# Reviewing an antibody Fv against a Chitinophagaceae YXWGXW repeat protein

The binder covers a largely basic surface on a YXWGXW repeat-containing protein from Chitinophagaceae. The site comprises an extended segment rich in arginine and lysine, a short glutamine-bearing loop, and a pair of strands joined by a turn that displays an arginine and a tyrosine. All structures here are computed, and every verdict on binding comes from a prediction of the interface, with nothing measured.

Target sequence: MKQWINAAWMACLLCLFMSFADAQRIRVKVRPVRPTVVVKQTPSPGVGHVWIDEDWEPRGQAYGWKGGYWATPPRKGAIYVKGHWAKTRYGWEWVPGHWR

Starting Fv: VH: EVKLQESGAELVKPGASVKLSCKASGYTSTGFITDWVKQRPGQGLEWIGNINNNDGITNYNEKFKNKATLTVDTSSSTAYMQLSSLTSDDSAVYYCARFYYDDDDDDDDQYYFWGQGTSVTVSS VL: DIVMTQSQKFMSTSVGDRVSITCKASQNIGTFLSWYQQKPGKSPKPLIYWASPHYTGVPDRFTGSRSGTDFTLTISNVQSEDLADYFCEQGRFYPDTFGAGTKLELK

Here is the predicted structure of the unmutated complex.
């Protein structure tokens, strides 16, 4: 019983870890277009939370839409700096937002 | 006319630091990106990293993240690379290369210029 | 890191010949590949970006092409001024990486 539970948890952690480990920063020639259907803003989960309307994540050779979620501040008074598309020599790269 | 001038040759002792410069002139664009590249004698090229003049965002090759520090002075159109804790493995020619861009241009990669290179020699 | 392999370290040719220099990426990089020419004591000169378009001033005898992860720089009607080192660079994924180079020599 104990080993079975540990094996199931290890399998869960491995899946989660593999998902994050696949994200590699990439360049694309043309910025992707925002989807026509996006997640509607929900009520704030608390003071200082910021609604992230636009976000992108690498998915293989392209970017996938990731917008429509609340970001939790890492500390009181943190200010969120929005993500943006940055020009590069080989096209564009999505620079994720960050707290400062 | 675009001109890209790197600082002069450096002869330094192990353990020292050196700050290389790359000054551009004769360009009209909304921004530029400076790449830094290392070439040791008889060896290939290694990308060290780059810096965007407009937002100061840097990208480092992990191999060089503890060796090189990239900065810009936007008022003089000068990019800098500081190399720290120098060893004989750091003896090389260091190139800067500049990509000029306009913010809304998705389709053109044509203005990329290399400096003449700066020789750094680390000797005991 | 993406490994860029140029399997031929040296190639011998004659003026007027057609030569092909190859570069293979360790994974799919699309068309995000550049070619450079470097002569002794000189900085690299950009030739090709995105696998095939020319930088300004590059002669038409230089041709870039791609088949999957295999990339080729072809020089038709080789001239004496084409004797140089040639290397590829991928820019799809960080960090940018270069091939080890191919030296084109006169027979």
């Amino acid at each position: 019983m104990k080993q079975w539970i540990n094996a199931a948890w290890m399998a869960c952690l491995l899946c989660l870890f593999m998902s994050f480990a696949d994200a590699q920063r990439i360049r694309v020639k043309v910025r992707p277009v925002r989807p026509t259907v996006v997640v509607k803003q929900t009520p704030s989960p608390g003071v200082g939370h910021v609604w992230i309307d636009e976000d992108w994540e690498p998915r293989g050779q392209a970017y996938g839409w990731k917008g429509g979620y609340w970001a939790t501040p890492p500390r009181k008074g943190a200010i969120y700096v929005k993500g943006h598309w940055a020009k590069t020599r080989y096209g564009w790269e999505w620079v994720p937002g960050h707290w400062r | 006319e675009v001109k890209l001038q790197e600082s002069g040759a450096e002869l330094v002792k192990p353990g020292a630091s050196v700050k290389l410069s790359c000054k551009a002139s004769g360009y009209t664009s909304t921004g530029f990106i400076t790449d830094w590249v290392k070439q040791r004698p008889g060896q290939g090229l290694e990308w060290i990293g780059n810096i965007n003049n407009n937002d100061g965002i840097t990208n480092y090759n992990e191999k060089f993240k503890n060796k090189a520090t990239l900065t810009v002075d936007t008022s003089s159109s000068t990019a800098y690379m500081q190399l720290s804790s120098l060893t004989s493995d750091d003896s090389a020619v260091y190139y800067c290369a500049r990509f000029y861009y306009d913010d809304d241009d998705d389709d053109d990669d044509q203005y990329y210029f290399w400096g003449q290179g700066t020789s750094v020699t680390v000797s005991s | 890191d993406i490994v860029m392999t140029q399997s031929q370290k040296f190639m011998s040719t004659s003026v007027g010949d057609r030569v092909s220099i190859t570069c293979k990426a360790s994974q799919n990089i699309g068309t995000f590949l550049s070619w450079y020419q470097q002569k002794p004591g000189k900085s690299p000169k950009p030739l090709i970006y995105w696998a095939s378009p020319h930088y300004t001033g590059v002669p038409d005898r230089f041709t870039g092409s791609r088949s999957g992860t295999d990339f080729t720089l072809t020089i038709s009607n080789v001239q004496s001024e084409d004797l140089a080192d040639y290397f590829c660079e991928q820019g799809r994924f960080y960090p940018d990486t270069f091939g080890a180079g191919t030296k084109l020599e006169l027979k």

Binder residues are marked HC (heavy chain) or LC (light chain) and numbered sequentially along each chain; unmarked residues belong to the target. Each design is compared with the parent, the best design up to that point.

## 1. HC Asn52, LC Glu89 and LC Phe93

Changing HC asparagine 52 to proline, LC glutamate 89 to phenylalanine and LC phenylalanine 93 to aspartate is expected to lower affinity. The model cannot place this design reliably. In the parent, LC Glu89 in CDR-L3 forms a salt bridge with Arg89 and a hydrogen bond with Tyr90, neither of which a phenylalanine side chain can supply. LC Phe93 rests on Gln24 and Ile26, while HC Asn52 only grazes Lys87. Either LC loss could matter, and the starting Fv remains the parent.

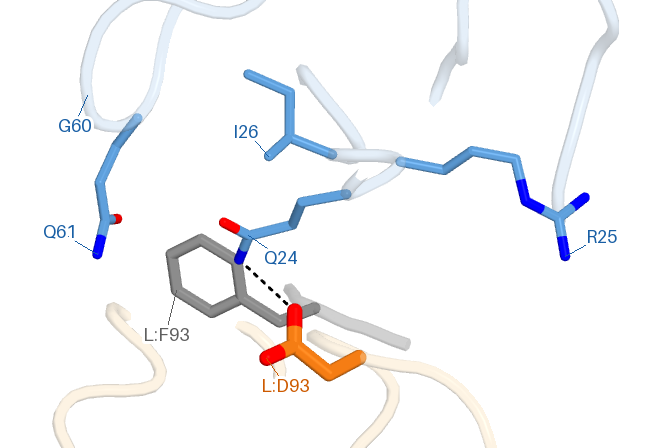
LC phenylalanine 93 to aspartate near Gln24, Ile26 and Gln61, with the old side chain gray, the new one orange and target residues blue. The close-ups each come from a single predicted structure, whose polar contacts are dashed; the text follows the consensus of the predictions, so the two can differ.

## 2. HC Asp105, LC Asn28 and LC Thr31

The variant with HC aspartate 105 to leucine, LC asparagine 28 to serine and LC threonine 31 to aspartate is predicted to bind about as well. HC Leu105 gives up a backbone hydrogen bond to Lys87. In CDR-L1, LC Ser28 still bonds to Gln61, and LC Asp31 turns a hydrogen bond with Lys29 into a salt bridge. Gains and losses may cancel, and the parent stays.

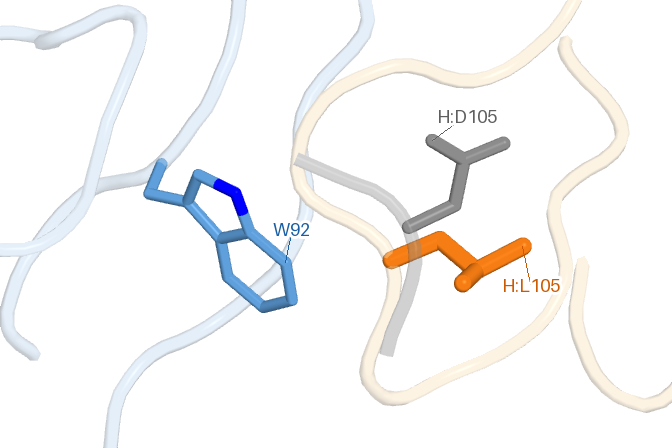
HC aspartate 105 to leucine, with Trp92.

## 3. HC Asp103 and HC Asp109

Replacing HC aspartate 103 with serine and HC aspartate 109 with glycine leaves an equally good binder, by prediction. Both lie in the acidic run of CDR-H3, where HC Asp103 merely brushes Trp92 and HC Asp109 has no lasting contact. Neither new residue engages the target. These charges seem dispensable even against a basic surface, but the replacements are not kept.

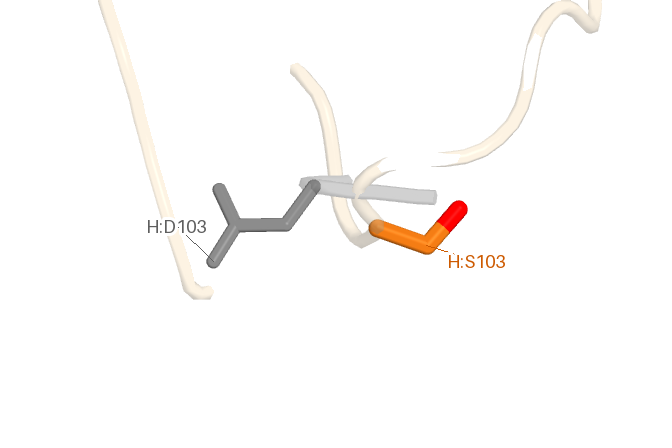
HC aspartate 103 to serine, with no target residue near enough to draw.

## 4. HC Asn52 and LC Phe32

If HC asparagine 52 to arginine and LC phenylalanine 32 to histidine are introduced, binding is predicted to improve. HC Arg52 reaches from CDR-H2 to hydrogen-bond with the Lys87 backbone, where asparagine hardly made contact. LC His32 keeps a ring against Arg27, Val28 and Tyr90 and adds hydrogen bonds to the backbones of Arg27 and Tyr90, although LC positions 31 and 32 both let go of Lys29.

Satisfying exposed backbone groups plausibly explains the gain, though the credit cannot be divided. This design becomes the parent, carrying both replacements forward.

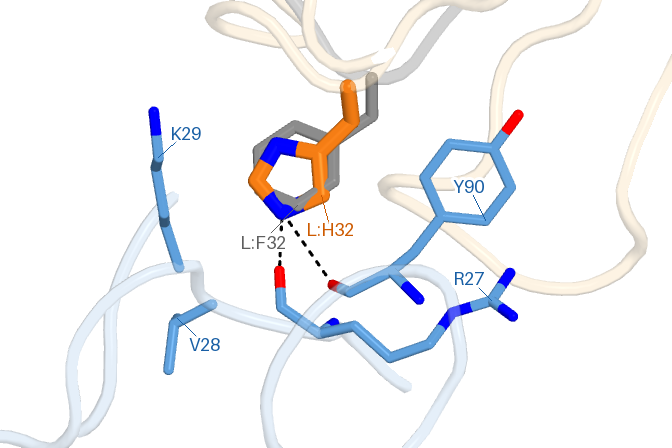
LC phenylalanine 32 to histidine among Arg27, Val28, Lys29 and Tyr90.

## 5. HC Asp35, LC Asn28 and LC His32

HC aspartate 35 to glutamate, LC asparagine 28 to glycine and LC histidine 32 to valine: predicted binding is down against the parent. HC Glu35 preserves the salt bridge from CDR-H1 to Arg89, but LC Gly28 largely releases Gln61, which bonds to the LC Gly30 backbone instead. LC Val32 touches only Tyr90. Losing the histidine's hydrogen bonds and its reach to Arg27 and Val28 is a likely cost, and the design is dropped.

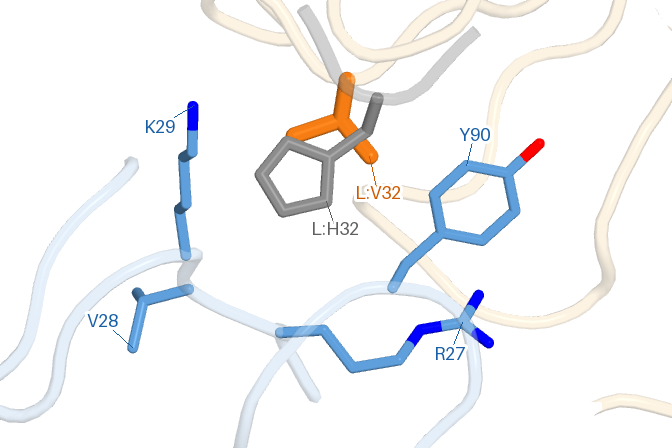
LC histidine 32 to valine, with Arg27, Val28, Lys29 and Tyr90.

## 6. HC Arg52 and LC Gly91

Changing HC arginine 52 to histidine and LC glycine 91 to alanine is expected to lower affinity sharply. The shorter HC His52 loses the bond to the Lys87 backbone. LC Ala91 retains its backbone bond to Arg27, but now presses against Tyr90, and LC Glu89 loses its hold on that tyrosine. The added methyl may crowd Tyr90, although its effect is not isolated. The parent stands.

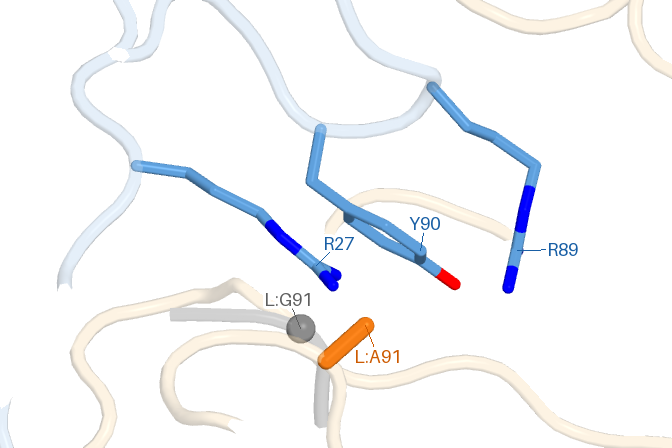
LC glycine 91 to alanine beside Arg27, Arg89 and Tyr90.

## 7. LC Gln27 and LC Tyr94

The variant with LC glutamine 27 to threonine and LC tyrosine 94 to glutamate is predicted to bind worse. LC position 27 is marginal with either residue. LC Tyr94 lies against Arg25, Arg27 and Glu93 and hydrogen-bonds to that glutamate. LC Glu94 gains a salt bridge to Arg27 but brings a like charge close to Glu93. This mixed-charge patch seems to suit a neutral, polar ring better, and the parent is kept.

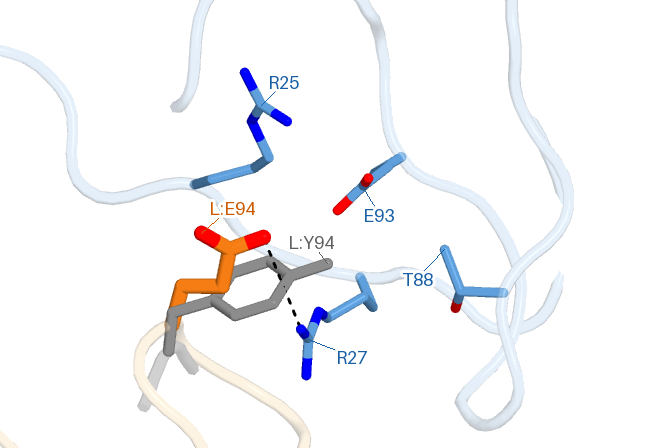
LC tyrosine 94 to glutamate among Arg25, Arg27 and Glu93.

## 8. HC Asp35 and LC Glu89

Replacing HC aspartate 35 with asparagine and LC glutamate 89 with aspartate leaves a much weaker binder in the prediction. LC Asp89, though shorter, still engages Arg89 and Tyr90 as the glutamate does. Neutral HC Asn35 loses the salt bridge to Arg89 and finds no other partner. That missing charge is the most visible explanation, though shortening LC position 89 may contribute. Neither replacement is kept.

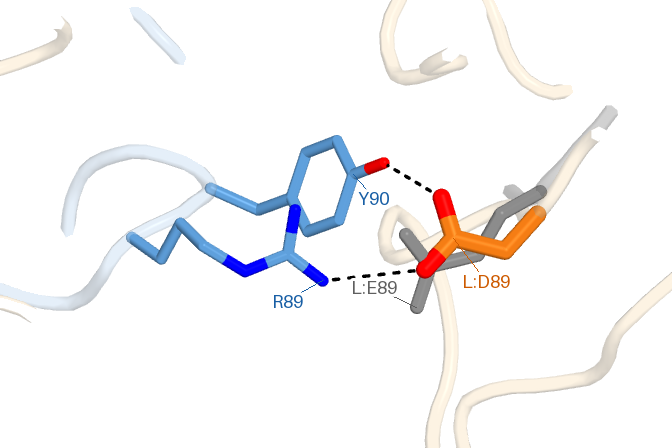
LC glutamate 89 to aspartate, with Arg89 and Tyr90.

## 9. LC Arg92, LC Phe93 and LC Asp96

If LC arginine 92 to lysine, LC phenylalanine 93 to leucine and LC aspartate 96 to leucine are introduced, binding is expected to weaken greatly. LC Lys92 maintains the bonds to Arg27 and Gln61, and LC Leu93 still covers Gln24 and Ile26. LC Leu96, however, gives up salt bridges to Arg27 and Arg89. Leaving those arginines without this acid probably dominates, and the parent is unchanged.

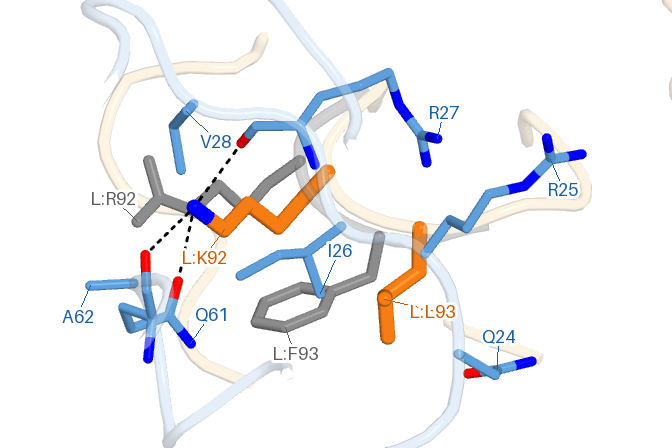
LC arginine 92 to lysine and LC phenylalanine 93 to leucine, with Gln24 through Val28 and Gln61.

## 10. LC Asn28, LC Leu33 and LC Glu89

LC asparagine 28 to leucine, LC leucine 33 to arginine and LC glutamate 89 to leucine: predicted binding is far below the parent's. No dependable pose emerges, so only the old contacts offer clues. LC Asn28 meets Gln61, LC Leu33 scarcely reaches Tyr90, and LC Glu89 holds Arg89 and Tyr90. Removing that acid while adding a positive charge nearby would plausibly disfavor Arg89. The design is discarded.

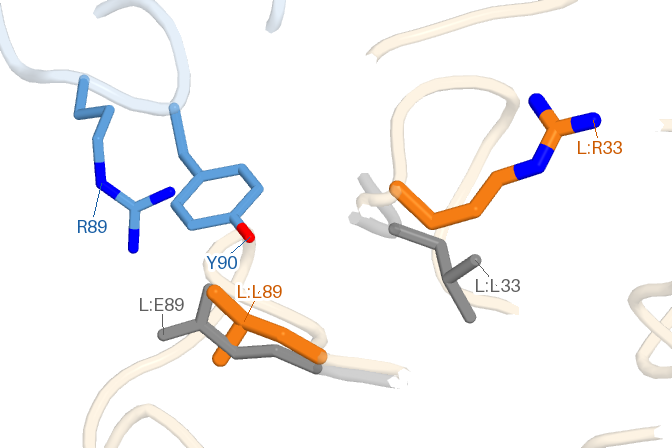
LC glutamate 89 to leucine and LC leucine 33 to arginine, laid onto the parent's pose beside Arg89 and Tyr90.

## 11. HC Asn59 and HC Asp108

Changing HC asparagine 59 to serine and HC aspartate 108 to valine is expected to leave affinity intact. HC Ser59 in CDR-H2 reproduces the hydrogen bond to Arg25, so a smaller polar group appears sufficient. HC position 108 has no persistent contact before or after. With no clear gain, the parent stays.

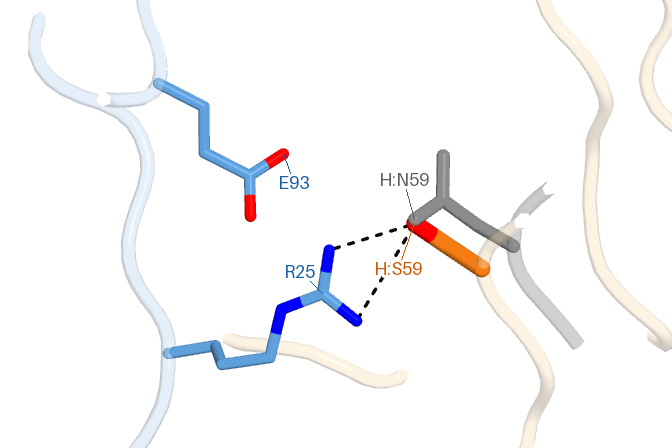
HC asparagine 59 to serine, with Arg25 and Glu93.

## 12. LC Glu89 and LC Tyr94

The variant with LC glutamate 89 to tryptophan and LC tyrosine 94 to aspartate is predicted to bind far worse. Its placement on the target is uncertain. Tryptophan puts a bulky, uncharged ring where the parent pairs an acid with Arg89, and aspartate removes the ring spanning Arg25, Arg27 and Glu93. Either could be disruptive, and neither is retained.

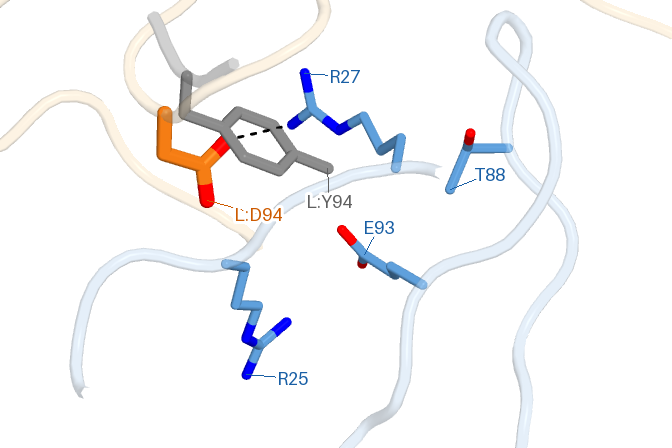
LC tyrosine 94 to aspartate, with Arg25, Arg27 and Glu93.

## 13. HC Asp55 and LC Trp50

Replacing HC aspartate 55 with proline and LC tryptophan 50 with leucine leaves a binder predicted to be equally good. HC Pro55 loses only a glancing contact with His84. In CDR-L2, LC Leu50 keeps Tyr90 but gives up Lys29 and the target's Gly91. New contacts, HC Arg52 with Glu93 and HC Gln110 with Arg89, may compensate. The parent is retained.

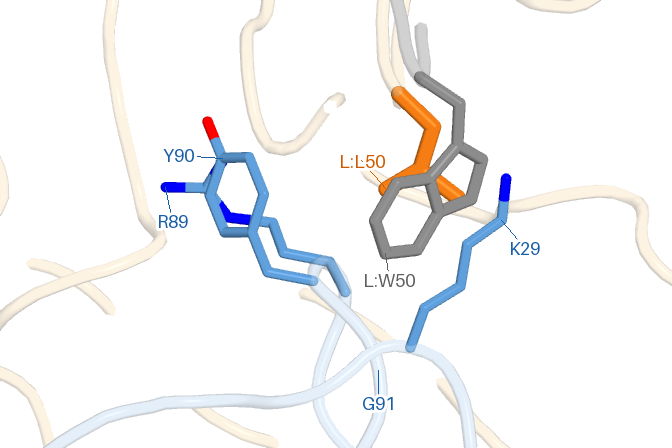
LC tryptophan 50 to leucine, with the target's Lys29, Tyr90 and Gly91.

## 14. HC Asp109 and HC Tyr112

If HC aspartate 109 to asparagine and HC tyrosine 112 to aspartate are introduced, binding is predicted to weaken. HC position 109 loses only a faint touch on Lys87. HC Asp112 stays against Arg89 and adds a salt bridge, so the contacts alone do not explain the decline. Arg89 already has acidic partners and may benefit more from an aromatic neighbor. The design is dropped.

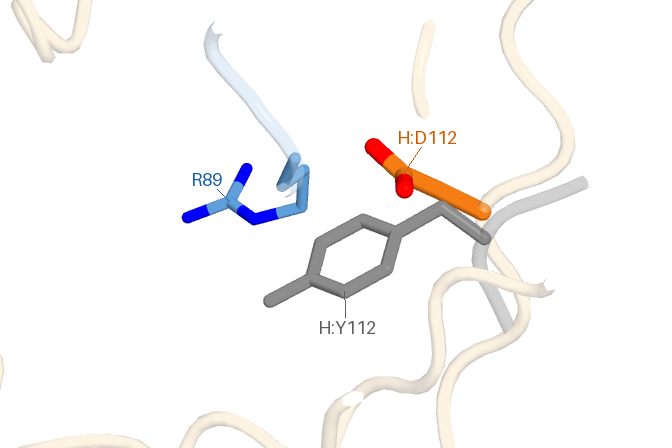
HC tyrosine 112 to aspartate beside Arg89.

## 15. HC Asp108, LC Gly91 and LC Tyr94

HC aspartate 108 to asparagine, LC glycine 91 to valine and LC tyrosine 94 to isoleucine: predicted binding is steeply down. The pose shifts, with HC Asn108 only skimming Lys87 and LC Ile94 losing Glu93. LC Val91 meets Tyr90, and the hydrogen bonds from LC Glu89 to Tyr90 and from LC Tyr36 to Arg89 disappear. The resemblance to design 6 suggests there is little room at LC position 91. The parent holds.

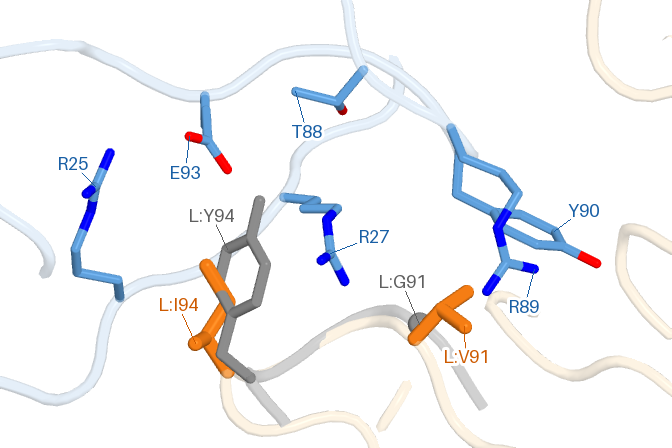
LC tyrosine 94 to isoleucine and LC glycine 91 to valine, with Arg25, Arg27, Arg89, Tyr90 and Glu93.

## 16. HC Phe99 and LC Tyr94

Changing HC phenylalanine 99 to glutamate and LC tyrosine 94 to lysine is expected to lower affinity. HC Glu99 in CDR-H3 stays against Thr88 and Arg89 and gains a salt bridge to the latter. LC Lys94 pairs with Glu93 but sits near the like-charged Arg25, mirroring the conflict in design 7. HC Asp105 also loses its bond to Lys87. The new ion pairs apparently do not repay the lost rings, and the parent stays.

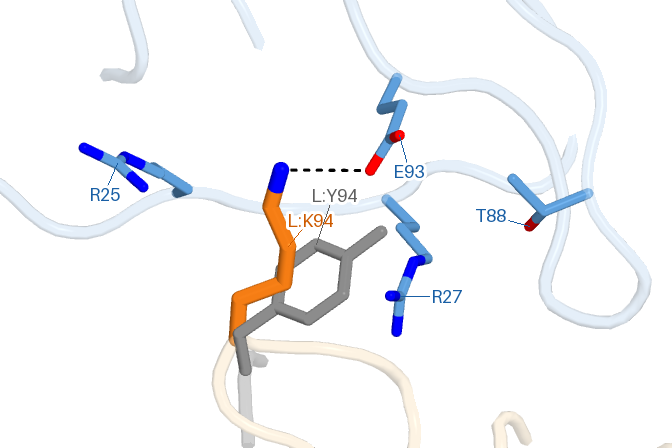
LC tyrosine 94 to lysine among Arg25, Arg27 and Glu93.

## 17. HC Phe99, LC Gly30 and LC Arg92

The variant with HC phenylalanine 99 to tryptophan, LC glycine 30 to phenylalanine and LC arginine 92 to lysine is predicted to bind better. HC Trp99 extends the ring's coverage from Thr88 and Arg89 to Lys87. LC Phe30 leans on Gln61, where glycine had no stable contact. LC Lys92 keeps the backbone bonds to Arg27 and Gln61 and also lies against Gln61. Broader packing with the salt bridges preserved probably explains the gain, though no replacement is isolated. All three are kept.

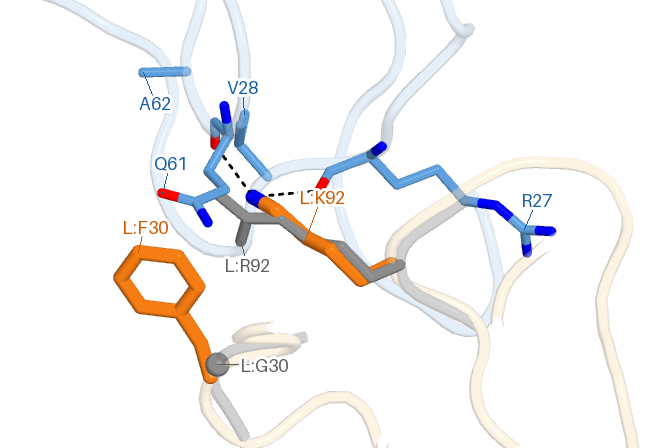
LC arginine 92 to lysine and LC glycine 30 to phenylalanine, with Arg27, Val28 and Gln61.

## The resulting Fv

Design 17 is the best overall, with a confidently modelled interface and predicted binding far above the start. It carries HC Arg52, HC Trp99, LC Phe30, LC His32 and LC Lys92.

Final sequence: VH: EVKLQESGAELVKPGASVKLSCKASGYTSTGFITDWVKQRPGQGLEWIGNIRNNDGITNYNEKFKNKATLTVDTSSSTAYMQLSSLTSDDSAVYYCARWYYDDDDDDDDQYYFWGQGTSVTVSS VL: DIVMTQSQKFMSTSVGDRVSITCKASQNIFTHLSWYQQKPGKSPKPLIYWASPHYTGVPDRFTGSRSGTDFTLTISNVQSEDLADYFCEQGKFYPDTFGAGTKLELK

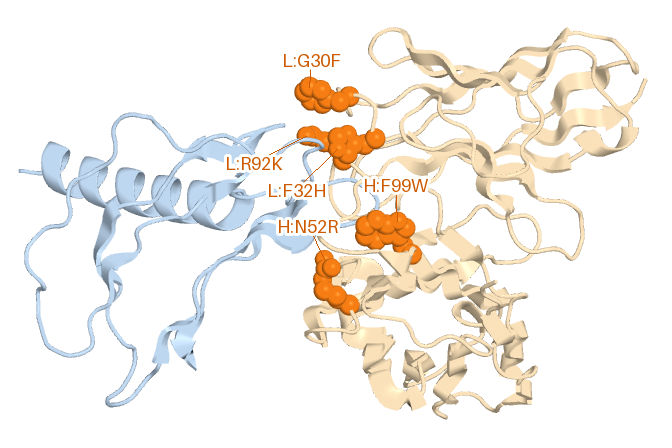
The final complex, with the target pale blue, the binder pale orange and side chains that differ from the start as orange spheres.

## What this target wants

The predictions favor an interface centered on Arg89, Tyr90 and Arg27. Keep acids at HC 35 and LC 89 for Arg89, and at LC 96 for Arg27. Surround Arg89 with aromatics, as HC Trp99, HC Tyr112 and LC Tyr36 do, and keep tyrosine at LC 94 between Arg25, Arg27 and Glu93.

The best models also bond to the target's backbone through HC Arg52, LC His32 and LC Lys92, and place phenylalanines at LC 30 and LC 93 against Gln61 and the Gln24 to Ile26 stretch. HC 55, 59, 103, 105, 108 and 109 and LC 31 and 50 appear more forgiving.

The predictions argue against hydrophobic residues at LC 89 or 96, any enlargement of LC Gly91, and trading interface rings for extra charges. Because the replacements come in combinations, each of these single-position preferences remains an inference.